Client: My target is the flagellar assembly protein FliH from Caldanaerobius: MSKIIKAPAVEYREVYYVTPLVDRGDDIRADDEKEDNELSEAKAQYERIVSEALSQKERILQEAAKIAEAQKKESEQRGYLEGKEKGYNDGYLEGYKKGLEDGRKEAQAIVNEANRLKQQVEEERNRLLRQLEVDVIELVSSCVENIIGDMDYRELYEKVVHEAITRLDIRDTYEVRISEDDYKLLDREYINTLHYKIIADPMLKHGDIVIDTPNGSIDCSMMTQIDNIKKELRSILLDE

My starting minibinder is: GKSLEEKLFELEIDTTANIIAPLLFKLRKTQSSKEDPKENKKKIKELRKIIKPYLKELIKIVADYKKYKAEQ

Predicted complex (target, then binder):
Amino acid sequence: MSKIIKAPAVEYREVYYVTPLVDRGDDIRADDEKEDNELSEAKAQYERIVSEALSQKERILQEAAKIAEAQKKESEQRGYLEGKEKGYNDGYLEGYKKGLEDGRKEAQAIVNEANRLKQQVEEERNRLLRQLEVDVIELVSSCVENIIGDMDYRELYEKVVHEAITRLDIRDTYEVRISEDDYKLLDREYINTLHYKIIADPMLKHGDIVIDTPNGSIDCSMMTQIDNIKKELRSILLDE
Amino acid sequence: GKSLEEKLFELEIDTTANIIAPLLFKLRKTQSSKEDPKENKKKIKELRKIIKPYLKELIKIVADYKKYKAEQ
């Protein structure tokens, strides 16, 4: 691989030499023919050795090419199969992960919807229970109104007014206002026995009873009593 | 006209409400009394304890009646 490798072989081929014309005597004649035969055989042997070496070289190169081509095909097939397997596995894993994610999202949506529905049902149930309580309170209050309505008005009037006057310790002069219709239900002789005036007020309704004192007015009306009953019923329902 | 079942519901409602109403009158009367405050306080407690289960029963009856009518 040095500079010596490029010593030109062409320069040596241009040198021509005349082979010396040497007369070969008697010993030379027999030796000449033997030498010519030996040289010819050596040249043939050399050419055979070179030809066999070239043939062996060619066989080695052909075998190497066959091996290289087989290795190339095997590598390409292995590369194809590995790529195919990787592509399948990657696709399977990606599909599995996406399916799991989609399934999780769908499950969470179902849970969220169920919770929303449960809350709506609970709210409606509470609303209905409150309405039932109101209905029952109104129903019981109506029963109380009917009981009061069956009482003789004079008896009811006496109880309501007497209880209010006694309870509040009213010592001053006072007046009681009732509706015009209720005034007609009272006997004039009864009214004349009272220590106070009863006034028929056209702005009042049946069952309204108002006691006027110097310090203010006291509402003893049936509607106020019904409202108090409703409050008491609600209090009882809330009491533990 | 009203069915027999509907009439039975209305009778039960009316009966239960008419049990409650006199007890409420007694409760209100006791609340207004000035006589014996300690005895009245005890009596109020007892009356409220008696009224409450009747009120709860009436709520159940009314709920059942409304359910019956909705199915008709």

How does it sit?

Consultant: Nothing here is measured in a lab; both the structures and the outcomes are computed. The binder lays two helices against a largely hydrophobic, helical face. In its first helix, Ile20, Ala21, Leu24 and Phe25 meet target Val140, Cys143, Leu233 and Ile147 respectively. In its second, Leu55, Leu58, Ile59 and Val62 cover a patch including target Val136 and Leu237. Binder Arg48 and Lys66 form salt bridges at the edges.

Client: I only have budget for better binders. Does a trial of proline 22 to methionine, serine 32 to alanine and proline 53 to alanine qualify?

Consultant: It qualifies; predicted binding goes up, and this becomes the working design. Binder residue 32 rests against target Glu163 either way, while 22 and 53 make no lasting contact. Binder Arg28 gains a hydrogen bond to target Gln225, though Lys34 lets go of target Arg167. Removing prolines may steady the helices, but no substitution is isolated.

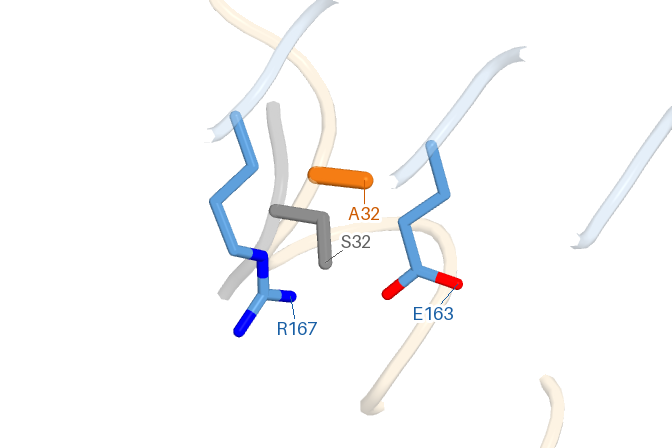
Serine 32 to alanine near target Glu163 and Arg167, with the old side chain gray, the new one orange and target residues blue. The close-ups each come from a single predicted structure, whose polar contacts are dashed; a bond that most other predictions lack is treated as absent in the text.

Client: Summarise the effect of alanine 17 to aspartate, glutamine 31 to isoleucine and leucine 55 to isoleucine.

Consultant: Greatly reduced predicted binding, with no reliable placement on the target. Aspartate puts a charge where alanine grazes target Val140 and Cys143, and isoleucine cannot keep binder Gln31's hydrogen bond to target Glu232. Ile55 also reshapes a central hydrophobic contact. Any of these could be responsible.

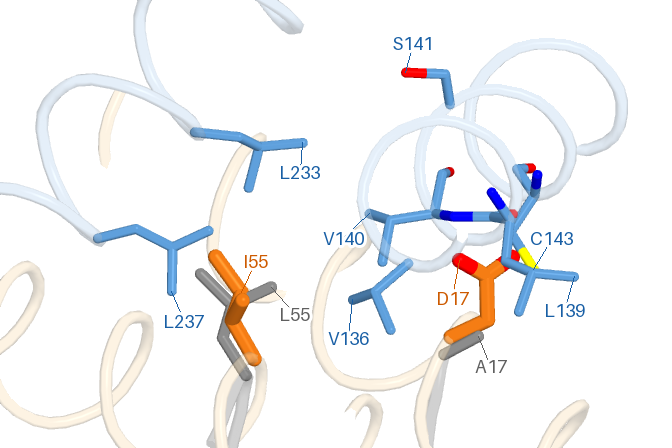
Leucine 55 to isoleucine and alanine 17 to aspartate, overlaid on the earlier pose near target Val140, Cys143 and Leu233.

Client: Claim: glutamate 6 to methionine, lysine 41 to alanine and glutamate 71 to alanine leave binding about equal. True or false?

Consultant: True, as predicted, so the working design stays. None of these positions holds a contact before or after. A salt bridge appears between binder Lys34 and target Asp169, without evident benefit.

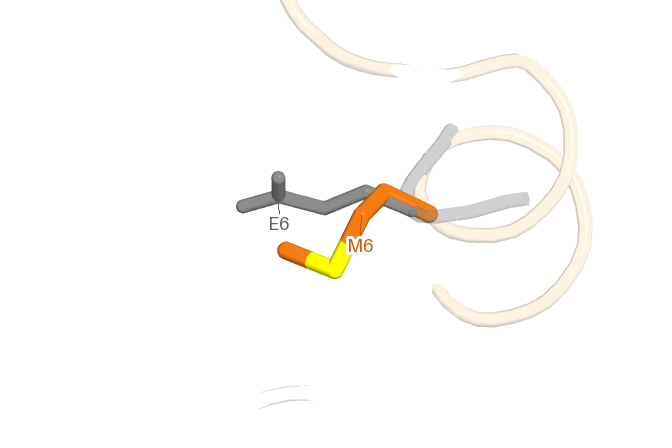
Glutamate 6 to methionine, with no target residue close enough to draw.

Client: Tighter or looser after lysine 41 to alanine, lysine 66 to tyrosine and glutamate 71 to alanine?

Consultant: Neither, really, in the prediction, and they are not kept. Binder Tyr66 leans on target Leu132 as lysine does, and trades the salt bridge with target Asp135 for a hydrogen bond, apparently an even exchange. The alanines make no steady contact.

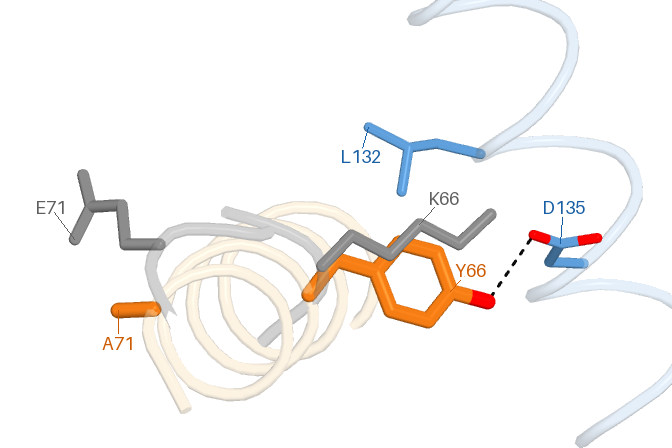
Lysine 66 to tyrosine and glutamate 71 to alanine, with target Leu132 and Asp135.

Client: Are isoleucine 13 to leucine, alanine 17 to methionine and leucine 27 to phenylalanine worth my budget?

Consultant: No; predicted binding drops steeply, leaving no dependable pose. Binder Ile13 only brushes target Leu139, and Leu27 lies against target Glu232. Both replacements tried for binder Ala17 are larger, so crowding near target Val140 and Cys143 is plausible, though unproven.

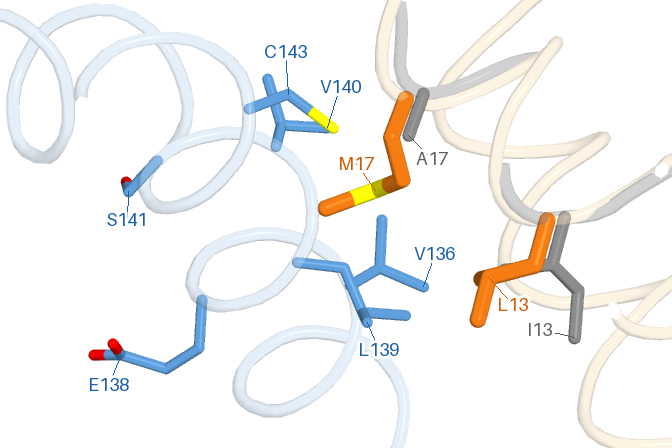
Alanine 17 to methionine and isoleucine 13 to leucine, overlaid on the earlier pose near target Leu139, Val140 and Cys143.

Client: Sum up leucine 27 to isoleucine, arginine 28 to glutamine and leucine 58 to proline.

Consultant: Much weaker predicted binding, and the placement is uncertain. Ile27 alters the shape facing target Glu232, and glutamine cannot supply binder Arg28's salt bridge to target Glu163. Proline, lacking a backbone hydrogen to donate, may distort the helix where binder Leu58 meets target Val136.

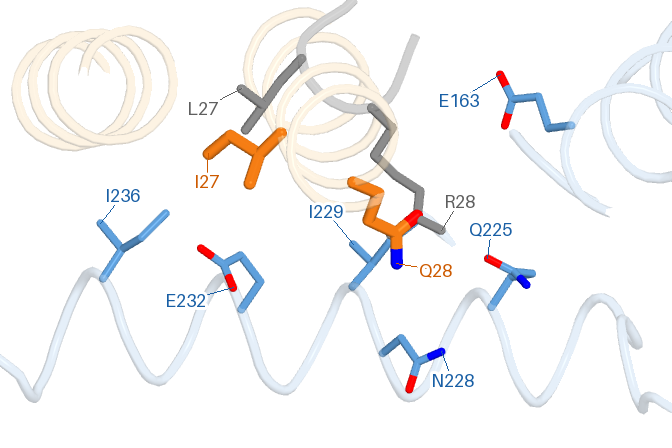
Arginine 28 to glutamine and leucine 27 to isoleucine, with target Glu163, Gln225 and Glu232.

Client: True or false: leucine 24 to tryptophan, alanine 32 to glutamine, lysine 52 to histidine and valine 62 to aspartate make little difference?

Consultant: False; the variant is predicted to bind far worse, with no trustworthy pose. Tryptophan may overfill binder Leu24's place against target Leu233, and Asp62 would bury a charge against target Leu132 and Val136. The other substitutions could disturb contacts with target Glu163, Ile236 and the Asp239 backbone.

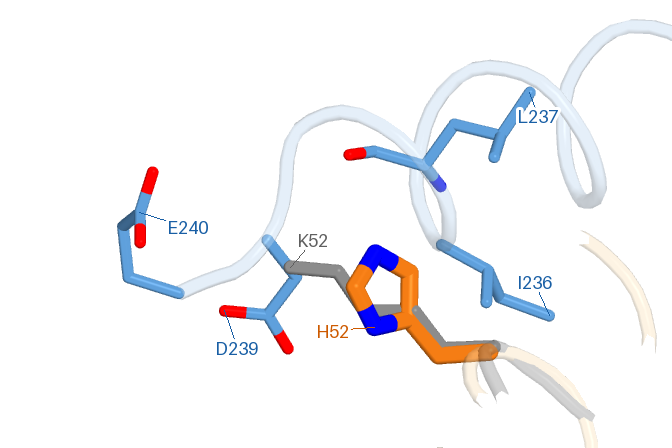
Lysine 52 to histidine, overlaid on the earlier pose near target Ile236 and Asp239.

Client: Tighter or looser with alanine 17 to glycine, isoleucine 20 to lysine, leucine 55 to glutamate and valine 62 to leucine?

Consultant: Far looser, by prediction, with no settled arrangement. Binder Ile20 covers target Val140, and Leu55 nestles among target Leu233, Ile236 and Leu237. Charges there would probably give up water without finding partners. Glycine can also weaken a helix, and Leu62's part cannot be separated.

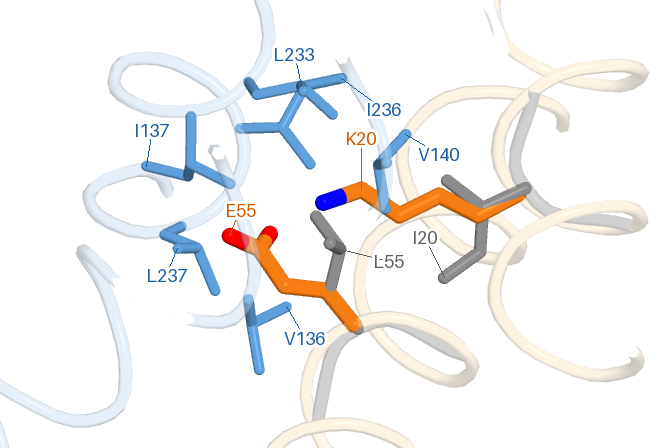
Leucine 55 to glutamate and isoleucine 20 to lysine, overlaid on the earlier pose near target Val140, Leu233 and Leu237.

Client: Would isoleucine 20 to lysine, phenylalanine 25 to methionine, isoleucine 59 to lysine and alanine 63 to tryptophan qualify for my budget?

Consultant: They wouldn't; expected binding falls sharply and no convincing complex forms. The lysines replace hydrophobic contacts with target Val140, Leu132 and Val136, a likely cost. Binder residue 25 also loses the ring that meets target Ile147 and Ile148, while 63 grows bulky beside target Leu132.

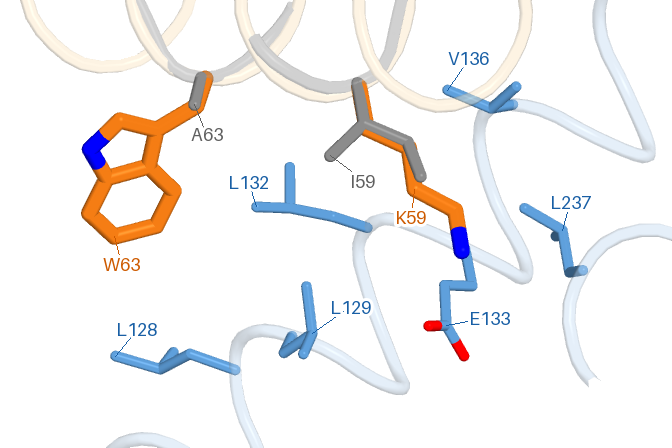
Isoleucine 59 to lysine and alanine 63 to tryptophan, overlaid on the earlier pose near target Leu132, Glu133 and Val136.

Client: What is the consequence of asparagine 18 to valine, leucine 27 to lysine, glutamine 31 to glutamate and alanine 63 to tyrosine?

Consultant: Essentially unaltered predicted binding, so none is kept. Binder Lys27 turns a packing contact with target Glu232 into a salt bridge, but Glu31 replaces a hydrogen bond to that residue with a like charge, and binder Arg48 loses its bridge to it. These may cancel. Binder Val18 still touches target Cys143, and Tyr63 reaches target Leu128 as well as Leu132, so that edge has room for a ring.

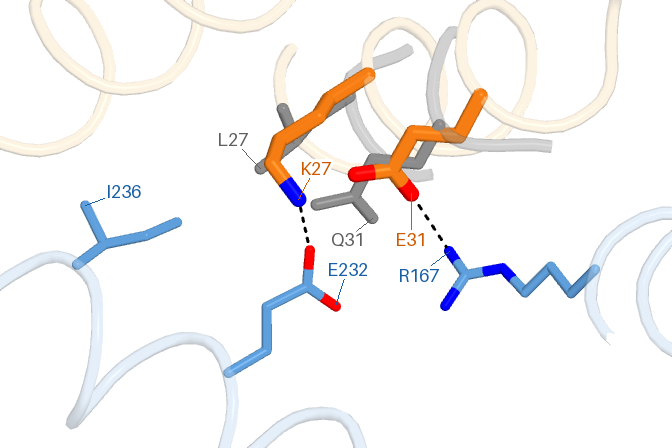
Leucine 27 to lysine and glutamine 31 to glutamate, with target Arg167, Glu232 and Ile236.

Client: Claim: lysine 34 to leucine, arginine 48 to alanine, isoleucine 51 to leucine and lysine 52 to serine match the working design. True?

Consultant: False; modelled binding is far worse and the pose unresolved. Alanine cannot make binder Arg48's salt bridges to target Glu232 and Asp239. Binder residues 48, 51 and 52 all rest on target Ile236, so changing them together plausibly uncovers it. Residue 34's contact with target Thr166 may suffer too.

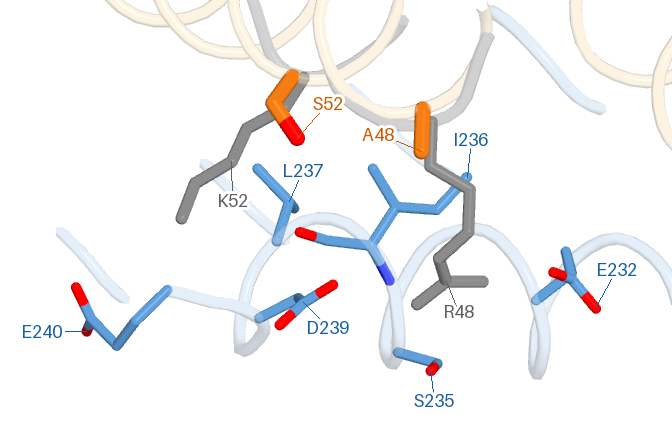
Arginine 48 to alanine and lysine 52 to serine, overlaid on the earlier pose near target Glu232, Ile236 and Asp239.

Client: Stronger or weaker after leucine 24 to methionine, phenylalanine 25 to leucine, lysine 34 to isoleucine and isoleucine 51 to glutamate?

Consultant: Much weaker in the prediction, with no firm placement. Glu51 would bring a charge against target Ile236, close to an acidic rim. The substitutions at binder 24 and 25 stay hydrophobic but may fit target Leu233 and Ile147 less well. Ile34's role is unclear.

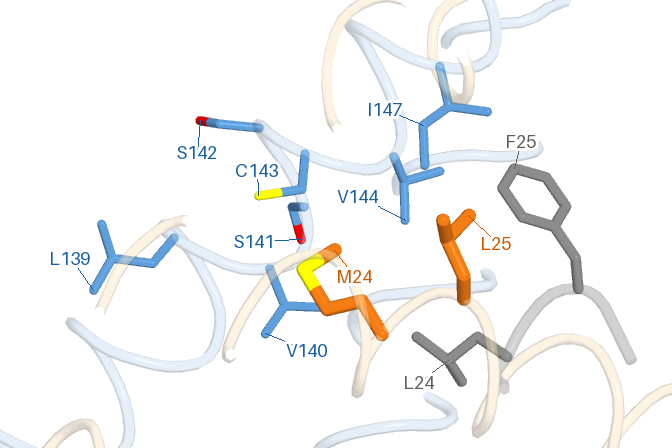
Leucine 24 to methionine and phenylalanine 25 to leucine, overlaid on the earlier pose near target Val140, Val144 and Ile147.

Client: Should I spend on asparagine 18 to tyrosine, arginine 48 to aspartate, leucine 55 to tryptophan and isoleucine 59 to valine?

Consultant: No; predicted binding goes far down, without a credible pose. Binder Asp48 would face the acidic target residues that arginine pairs with. Trp55 and Tyr18 may crowd target Leu233 and Cys143 respectively, while Val59 offers less surface to target Val136.

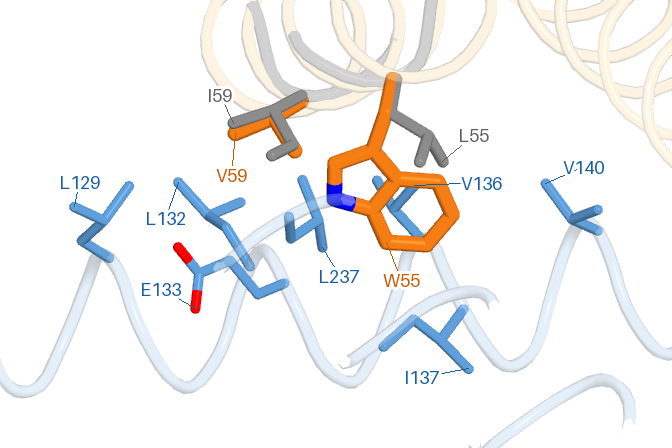
Leucine 55 to tryptophan and isoleucine 59 to valine, overlaid on the earlier pose near target Leu132, Val136 and Leu237.

Client: Summarise isoleucine 13 to methionine, arginine 28 to tyrosine, leucine 55 to phenylalanine and valine 62 to phenylalanine.

Consultant: Reduced predicted binding, though the binder still docks. Its Tyr28 keeps the hydrogen bond to target Gln225 but loses the Glu163 salt bridge. Binder Phe55 gains target Val136 and Ile137 but leaves Ile236, and Phe62 shifts off target Leu132 toward Asp135 and Leu139. The rings seem to fit by rearranging the packing. Met13, like isoleucine, only skims target Leu139.

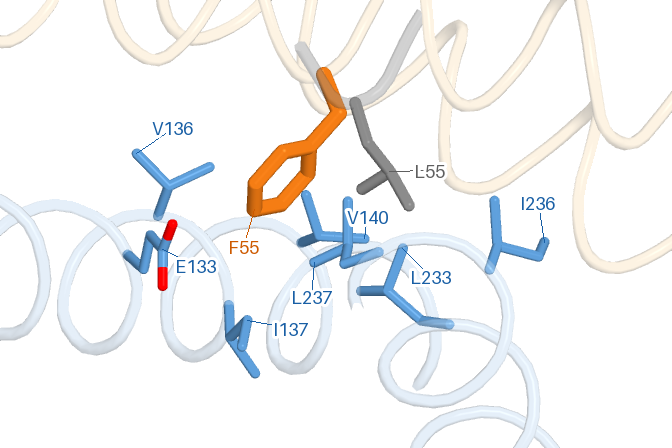
Leucine 55 to phenylalanine among target Val136, Ile137, Leu233, Ile236 and Leu237.

Client: True or false: isoleucine 20 to phenylalanine, phenylalanine 25 to tyrosine and lysine 34 to asparagine leave binding about the same?

Consultant: False; computed binding is far worse, and no pose is convincing. Binder Phe20 may be too large against target Val140, and Tyr25 adds a hydroxyl beside hydrophobic target Ile147 and Ile148. Asn34 might not reach target Thr166. The causes cannot be separated.

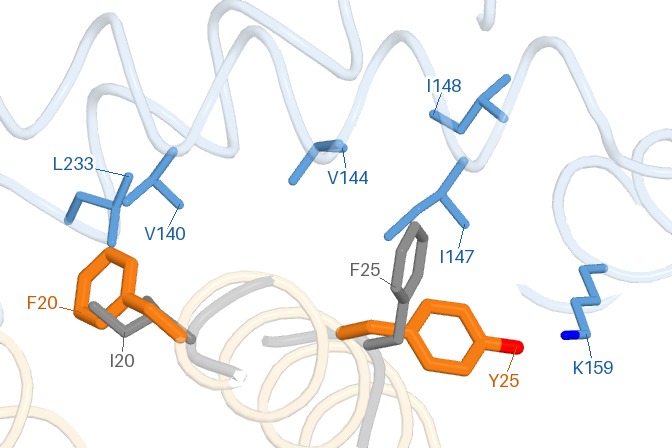
Phenylalanine 25 to tyrosine and isoleucine 20 to phenylalanine, overlaid on the earlier pose near target Val140, Ile147 and Ile148.

Client: Tighter or looser after glutamate 5 to leucine, threonine 15 to isoleucine, lysine 29 to glutamate and lysine 66 to tyrosine?

Consultant: Tighter, by prediction, and all are carried forward. Binder Leu5 and Ile15 make no lasting contact, and Glu29 newly grazes target Lys159, an opposite charge. Tyr66 again swaps the salt bridge to target Asp135 for a hydrogen bond, which brought no gain in its earlier combination. Binder Ala21 and Phe25 now reach target Val144, and Gln31 hydrogen-bonds to target Arg167. The first helix may seat better, but the contacts don't show which substitution is responsible.

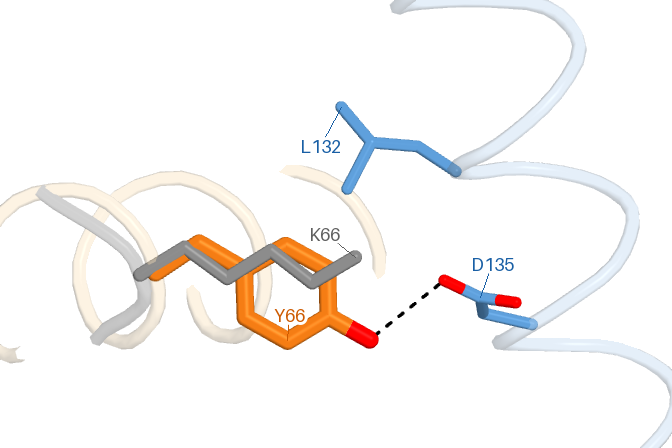
Lysine 66 to tyrosine, with target Leu132 and Asp135.

Client: Which design is best overall?

Consultant: That one, which combines the first trial's substitutions with these. It is predicted to bind far better than the start, with a confidently modelled interface: GKSLLEKLFELEIDITANIIAMLLFKLRETQASKEDPKENKKKIKELRKIIKAYLKELIKIVADYYKYKAEQ

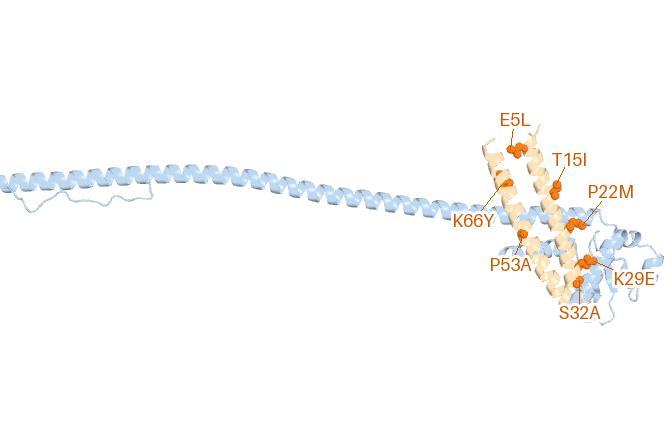
The final complex, target pale blue and binder pale orange, with side chains that differ from the start as orange spheres.

Client: So what does this target want?

Consultant: The predictions favor keeping the hydrophobic core: binder Ile20, Ala21, Leu24 and Phe25 against target Val140, Cys143, Val144, Ile147 and Leu233, and medium aliphatic side chains at binder 51, 55, 58, 59 and 62 against target Leu132, Val136, Ile236 and Leu237. At the rim, they favor binder Arg28 for target Glu163, Arg48 for target Glu232 and Asp239, and Lys52 beside target Ile236. Binder positions 18, 27, 63 and 66 accept some variety, and both gains come from changes largely outside the core.

Substitutions always come in groups, so individual preferences are inferences. Still, the predictions argue against prolines within the helices, charges or added bulk in the core, and losing the arginines that face the target's acidic rim.